The target was a (2Fe-2S) ferredoxin domain-containing protein from unclassified Candidatus Hydrogenedentes.

Target sequence: MGDKKHDKVKIKVCVGSHCKDNKGKKIARRLGEWVSAFGLEDKVRVTRCDCLKRCKEAAVVVVPAKGLVFEKVKPGDAEQIIKAASE

Starting nanobody, numbered sequentially along the chain: QVQLQESGGGLVQAGGSLRLSCAASGRGFSAYSMGWFRQAPGKEREFVAAITPLDGTTYDADSVKGRFAISRDNAKNTVYLQMNSLKPEDTAVYYCAASHTVRWRGRLEDADYWGQGTQVTVSS

This is the structural model for those sequences.
Amino acid sequence: MGDKKHDKVKIKVCVGSHCKDNKGKKIARRLGEWVSAFGLEDKVRVTRCDCLKRCKEAAVVVVPAKGLVFEKVKPGDAEQIIKAASE
Amino acid sequence: QVQLQESGGGLVQAGGSLRLSCAASGRGFSAYSMGWFRQAPGKEREFVAAITPLDGTTYDADSVKGRFAISRDNAKNTVYLQMNSLKPEDTAVYYCAASHTVRWRGRLEDADYWGQGTQVTVSS
Repeated sequence: MGDKKHDKVKIKVCVGSHCKDNKGKKIARRLGEWVSAFGLEDKVRVTRCDCLKRCKEAAVVVVPAKGLVFEKVKPGDAEQIIKAASE
Repeated sequence: QVQLQESGGGLVQAGGSLRLSCAASGRGFSAYSMGWFRQAPGKEREFVAAITPLDGTTYDADSVKGRFAISRDNAKNTVYLQMNSLKPEDTAVYYCAASHTVRWRGRLEDADYWGQGTQVTVSS
């Protein structure tokens, strides 16, 4: 059937550009690992963005299509975020 | 954006129980940390209890530990506060609050949205 990137639920991992921590990359990787573990490669896409200058809120993960916003995310939150995004 | 509406407040005798509800409207309820606060006349608003969105971990203020229990139902977009063994000191306006902070322990500064409040009065 039609295979378009725009049909996937997008998860954006956003960290402040002034933060010294590389947690955004680790969080995005863990999210991708759970996308694969749940067999969701055709339905979910994970990307990174530098959209915030607020280290106290980092990391921020958003799922725009579902109106979800998570702040102060840690790598260990990835499984549950994928579950929320795929419901 | 989320709008919060508390209900279930009222007058109850000391030693009694009451269950507060907070209905959320808008999108993304499952991603919010939810919390209850209270404010007695002439006092500052204080934290009562919070519940995380992901794993459902709860945090309780020491003054209510063992007596109050916060819970949530994501299917109904609702958070609850079960209040048992009520004391006159629990008399206050109770507020529901929501935060984007995933592991919100009830810091007032991290509350992003507030309800209008519901009065709980505990008579002796």

All structures and binding effects described here were computed, and experiments would be needed to confirm them.

The first design carried R103L in the nanobody's CDR3, replacing an arginine that formed a salt bridge with target D77 and lay near the like-charged target K74. The variant was predicted to bind far less tightly than the starting design, the current lead. It could not be placed reliably on the target. The lost salt bridge probably outweighed any relief from repulsion.

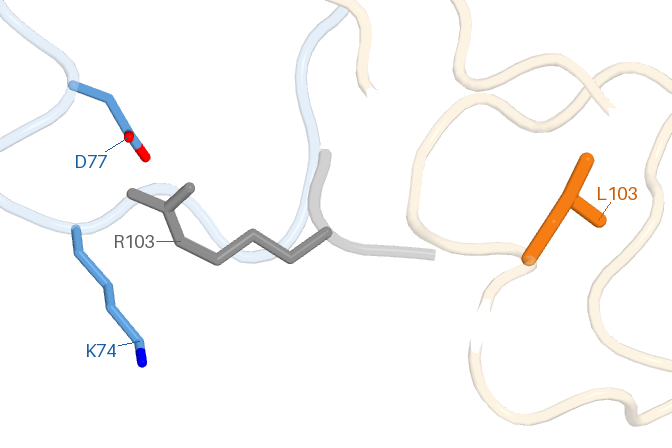
R103L laid onto the earlier pose near target K74 and D77, with the old side chain gray, the new one orange and target residues blue. Each close-up shows one of several predicted models, with close polar atoms joined by dashes; only those that persist from model to model count as bonds in the text.

A31Y, in CDR1, replaced an alanine that rested against target L68 and F70. The mutation weakened predicted binding and left the binding mode uncertain. A tyrosine ring may have been too bulky for a spot so close to the target's strand.

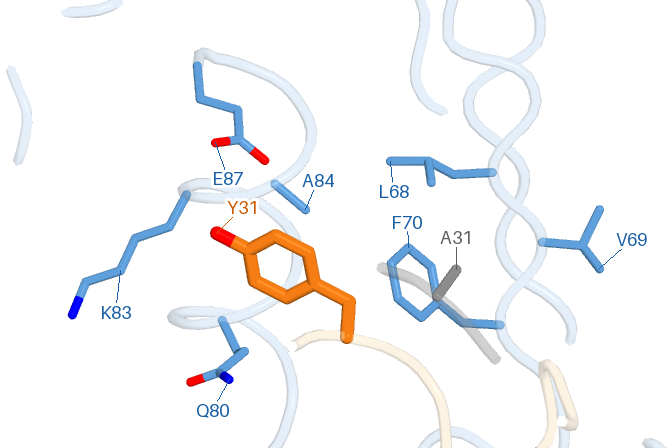
A31Y with nearby target residues, including L68, V69 and F70.

L54G removed a CDR2 side chain that packed against target F70, D77, Q80 and I81. Predicted binding went down, and no dependable arrangement emerged. Glycine presumably left this partly hydrophobic patch between strand and helix uncovered, and may also have loosened the loop.

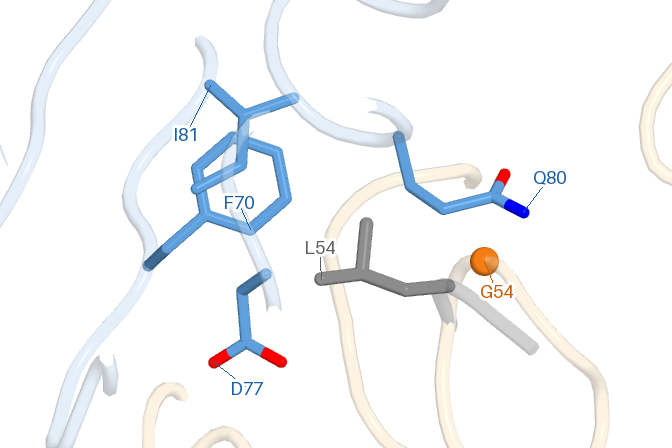
L54G laid onto the earlier pose, with target F70, D77, Q80 and I81.

R27I changed a CDR1 arginine that hydrogen-bonded to the backbone of target A65 and lay against target K66. In predicted binding, the variant fell far short of the current lead, and its position on the target was unresolved. Isoleucine lacks arginine's reach and side-chain donors, which likely cost it the hold on this helical stretch.

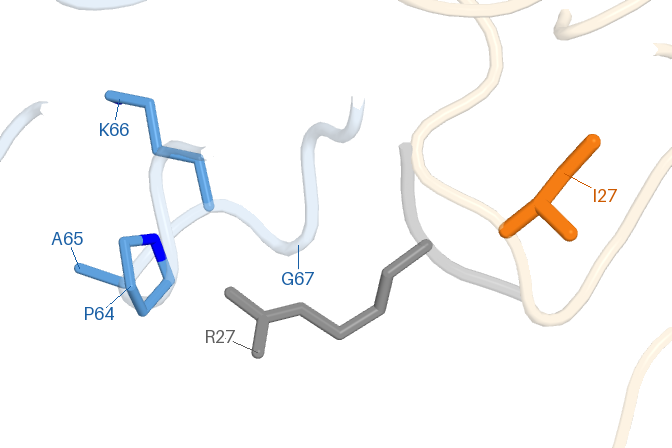
R27I laid onto the earlier pose, with target P64, A65, K66 and G67.

L54T put threonine in place of the leucine covering target F70, D77, Q80 and I81. The modelled complex was less tight than that of the current lead, with no well-defined geometry. A shorter, more polar side chain probably covered the patch less effectively.

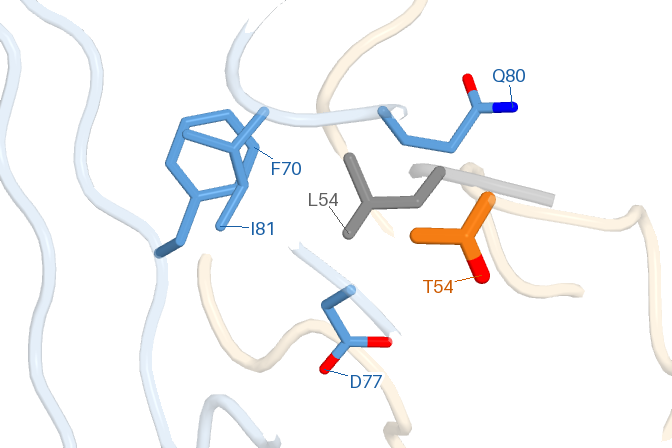
L54T with target F70, D77, Q80 and I81.

H100K altered a CDR3 histidine that packed against target V69 and E71 and shared a backbone hydrogen bond with E71. The mutation weakened predicted binding, and the variant's placement was unreliable. Although lysine could in principle pair with the glutamate, its flexible chain may have fitted less well than the compact ring.

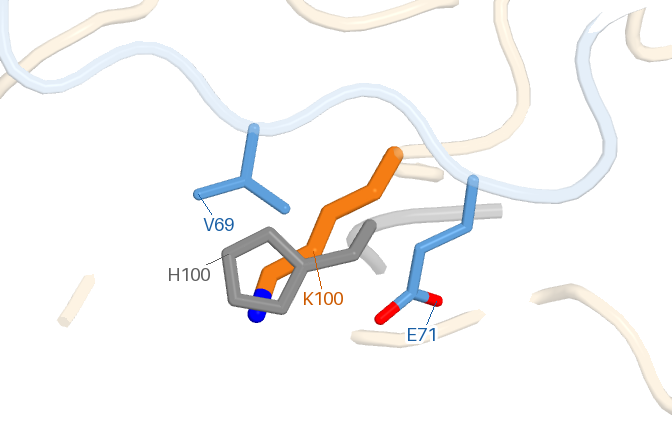
H100K with target V69 and E71.

P53A changed a CDR2 proline that had no steady contact with the target. Predicted binding rose, and this design became the current lead. The alanine made no steady contact either, so the contacts did not explain the gain. Releasing proline's backbone constraint may have let the loop settle more favorably.

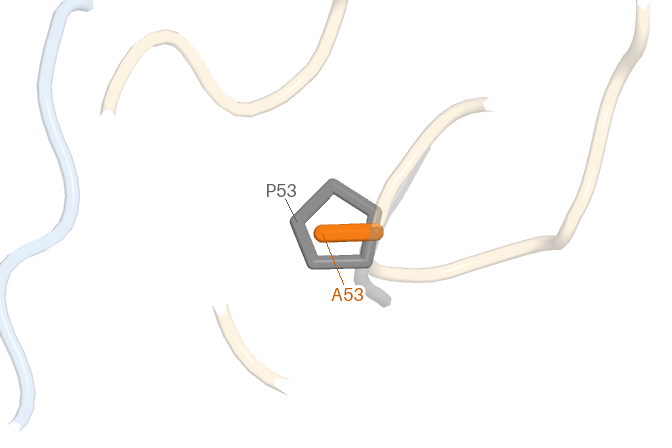
P53A, with no target residue close enough to be drawn.

On the P53A background, V102L lengthened a CDR3 valine that touched target F70 and made a backbone hydrogen bond with target E71. The variant underperformed the current lead in predicted binding. Leucine kept the F70 contact and reached target D77, but the backbone bond disappeared, as did the contact between nanobody A31 and target L68. The larger side chain probably nudged the nanobody away from the strand.

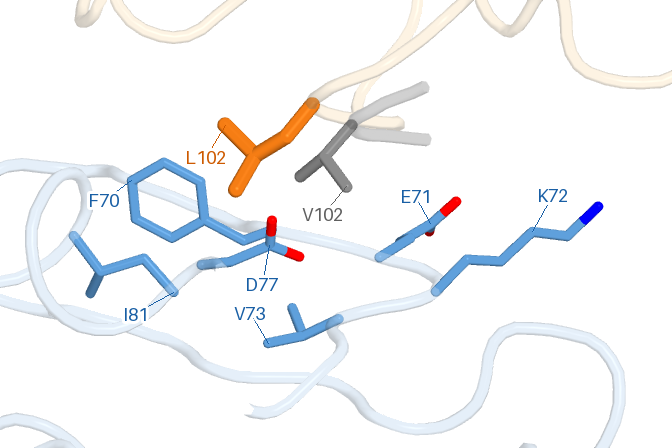
V102L with surrounding target residues, including F70, E71 and D77.

H100R substituted arginine for the histidine lying against target V69 and E71. This complex was predicted to be much less tight than that of the current lead. Arginine retained both packing contacts and the backbone bond to E71, so the contacts left the drop unexplained. As with lysine, a positive charge beside the glutamate brought no evident benefit.

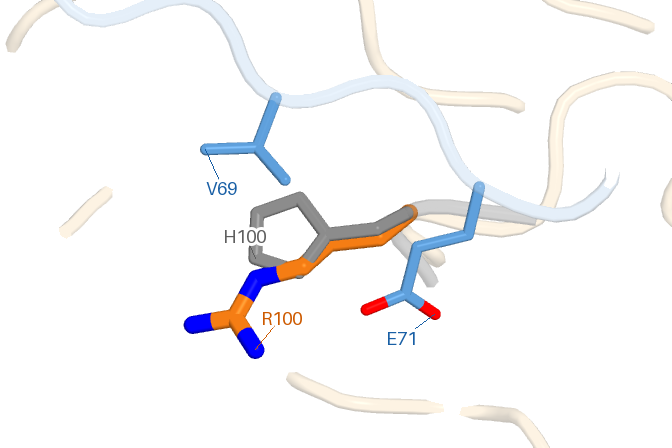
H100R with target V69 and E71.

L54N replaced the CDR2 leucine, which in the current lead touched target F70 and Q80. The mutation sharply weakened predicted binding, and no trustworthy pose was found. Asparagine is close to leucine in size but polar, suggesting that the patch needed hydrophobic character as well as bulk.

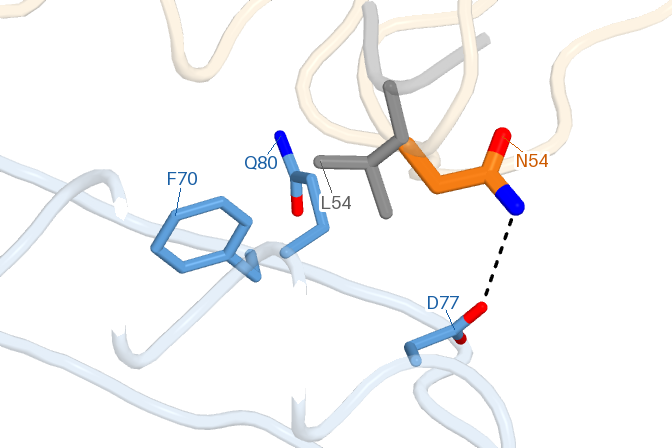
L54N with target F70, D77 and Q80.

H100F exchanged the histidine beside target V69 and E71 for another aromatic residue. Predicted binding dropped steeply, and the orientation of the nanobody was uncertain. A ring alone was apparently insufficient; histidine's smaller size and polar nitrogens may both have suited a site next to a glutamate.

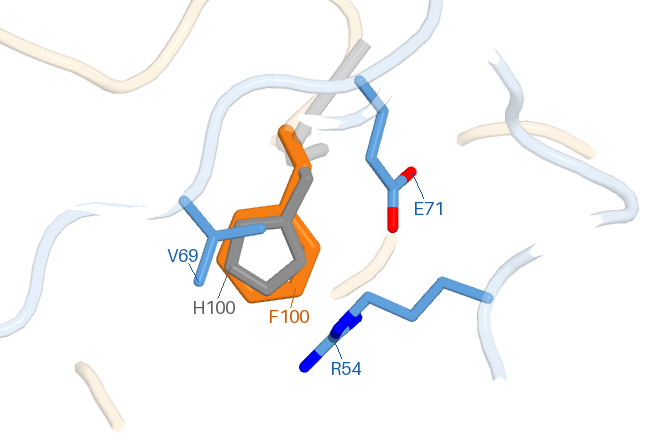
H100F with target R54, V69 and E71.

A31S added a hydroxyl to the CDR1 alanine resting on target L68 and F70. The variant outperformed the current lead in predicted binding and took its place. Serine kept both contacts and gained a hydrogen bond to the backbone of target V69, while nanobody L54 regained contact with target I81. Serine was probably small enough to fit while supplying a polar partner for the strand.

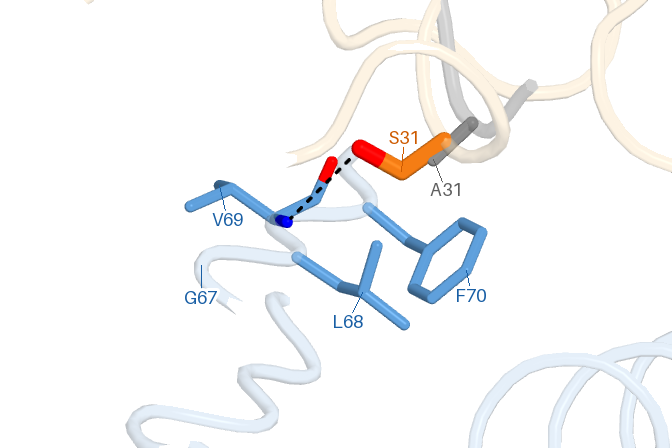
A31S with target G67, L68, V69 and F70.

The next design, built on P53A and A31S, combined S31D and L54F. The serine had contacted target L68, V69 and F70, and the leucine target F70, D77, Q80 and I81. The complex was predicted to be far less tight than that of the current lead and had no settled structure. Aspartate may have been unwelcome beside hydrophobic residues, or phenylalanine too large, but the two effects could not be separated.

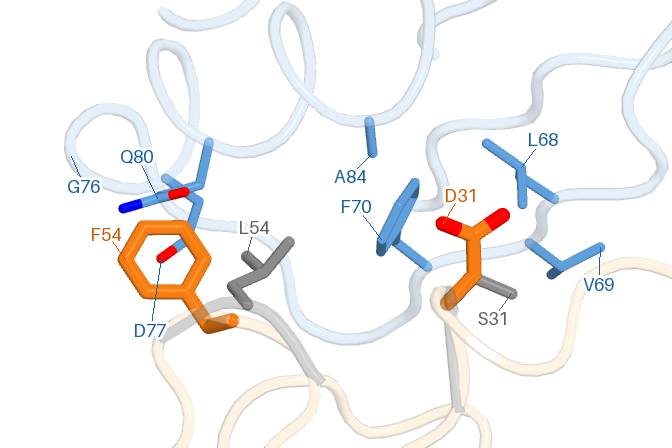
S31D and L54F laid onto the earlier pose, with target residues including L68, V69, F70, D77 and Q80.

H100R and R103T were then introduced together in CDR3. The histidine had lain against target V69 and E71, while the arginine had formed a salt bridge with target D77, touched target K74 and hydrogen-bonded to the backbone of target K72. The pair greatly weakened predicted binding, leaving no credible pose. Threonine could not have kept the salt bridge, but H100R had already been damaging alone, so the share due to R103T was unknown.

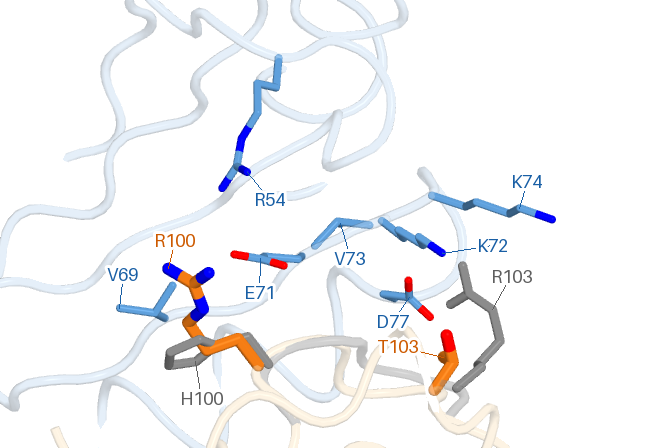
H100R and R103T laid onto the earlier pose, with target residues including V69, E71, K72, K74 and D77.

D110G removed the CDR3 aspartate that formed a salt bridge with target K72. Predicted binding was down by a wide margin, and the complex was poorly defined. Loss of the charge pair was the likely cause, although glycine may also have made the loop more mobile.

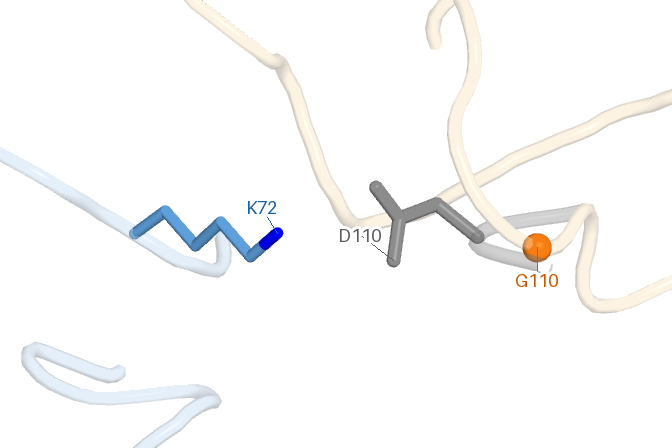
D110G laid onto the earlier pose, with target K72.

R103S shortened the arginine that engaged target K72, K74 and D77. The variant's predicted binding lagged far behind that of the current lead, and its placement was doubtful. A small polar residue thus served no better than leucine had, suggesting that the position needed length and positive charge to reach D77.

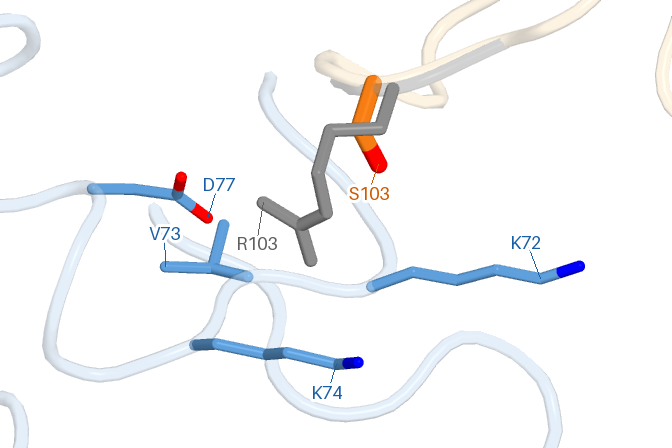
R103S laid onto the earlier pose, with target K72, V73, K74 and D77.

D55F and D112A together replaced two nanobody aspartates. D55, in CDR2, had no steady target contact, whereas D112, in CDR3, sat near the like-charged target E71. The complex was predicted to be tighter than that of the current lead, and both mutations were kept. F55 packed against target Q80, and A112 made no steady contact. The added packing, the relief of repulsion or both could have accounted for the gain, since neither mutation was tested alone.

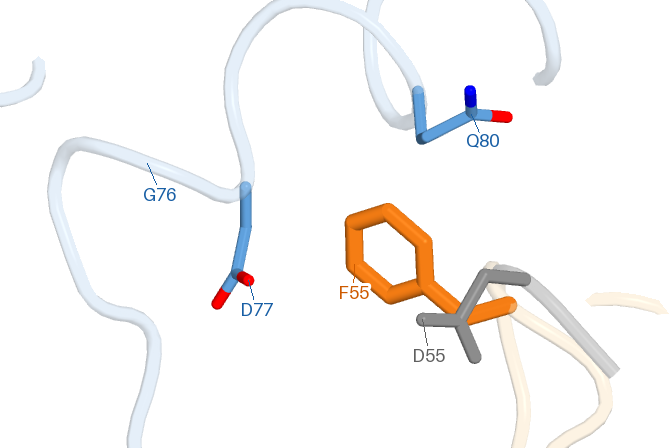
D55F with target G76, D77 and Q80.

This design, carrying A31S, P53A, D55F and D112A, was the best overall. It was predicted to bind far better than the starting nanobody, although confidence in its modelled interface was only moderate.

Final sequence: QVQLQESGGGLVQAGGSLRLSCAASGRGFSSYSMGWFRQAPGKEREFVAAITALFGTTYDADSVKGRFAISRDNAKNTVYLQMNSLKPEDTAVYYCAASHTVRWRGRLEDAAYWGQGTQVTVSS

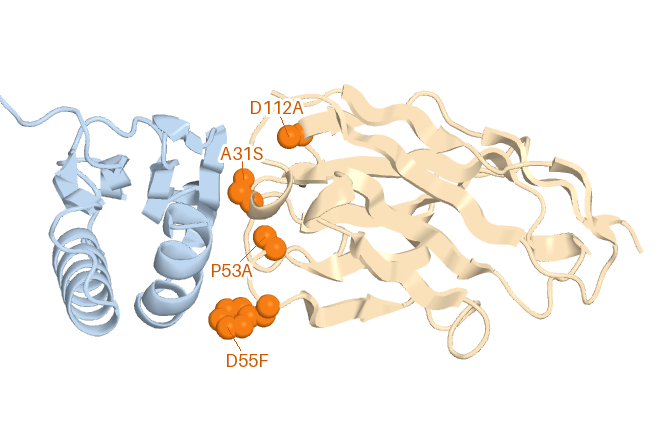
The final complex, with the target pale blue, the nanobody pale orange and the side chains that differ from the start as orange spheres.

Taken together, the predictions favored a binder that lay closely along the target's L68–K72 strand. Nanobody H100 and V102 formed backbone bonds with target E71, and the small, polar S31 bonded to the backbone of target V69. Around this core, the models favored long, positive side chains at nanobody position 103, paired with target D77, and position 27, bonded to the backbone of target P64 and A65. They also favored aspartate at 110 opposite target K72, and leucine at 54 over target F70 and the adjoining helix. Alanine was preferred to proline at 53, while phenylalanine at 55 and alanine at 112 were supported only as a pair.

The predictions disfavored breaking either salt bridge, replacing nanobody R27 with a short hydrophobic residue, and making position 54 smaller or polar. They also argued against added bulk at 31 or 102, and against lysine, arginine or phenylalanine in place of H100.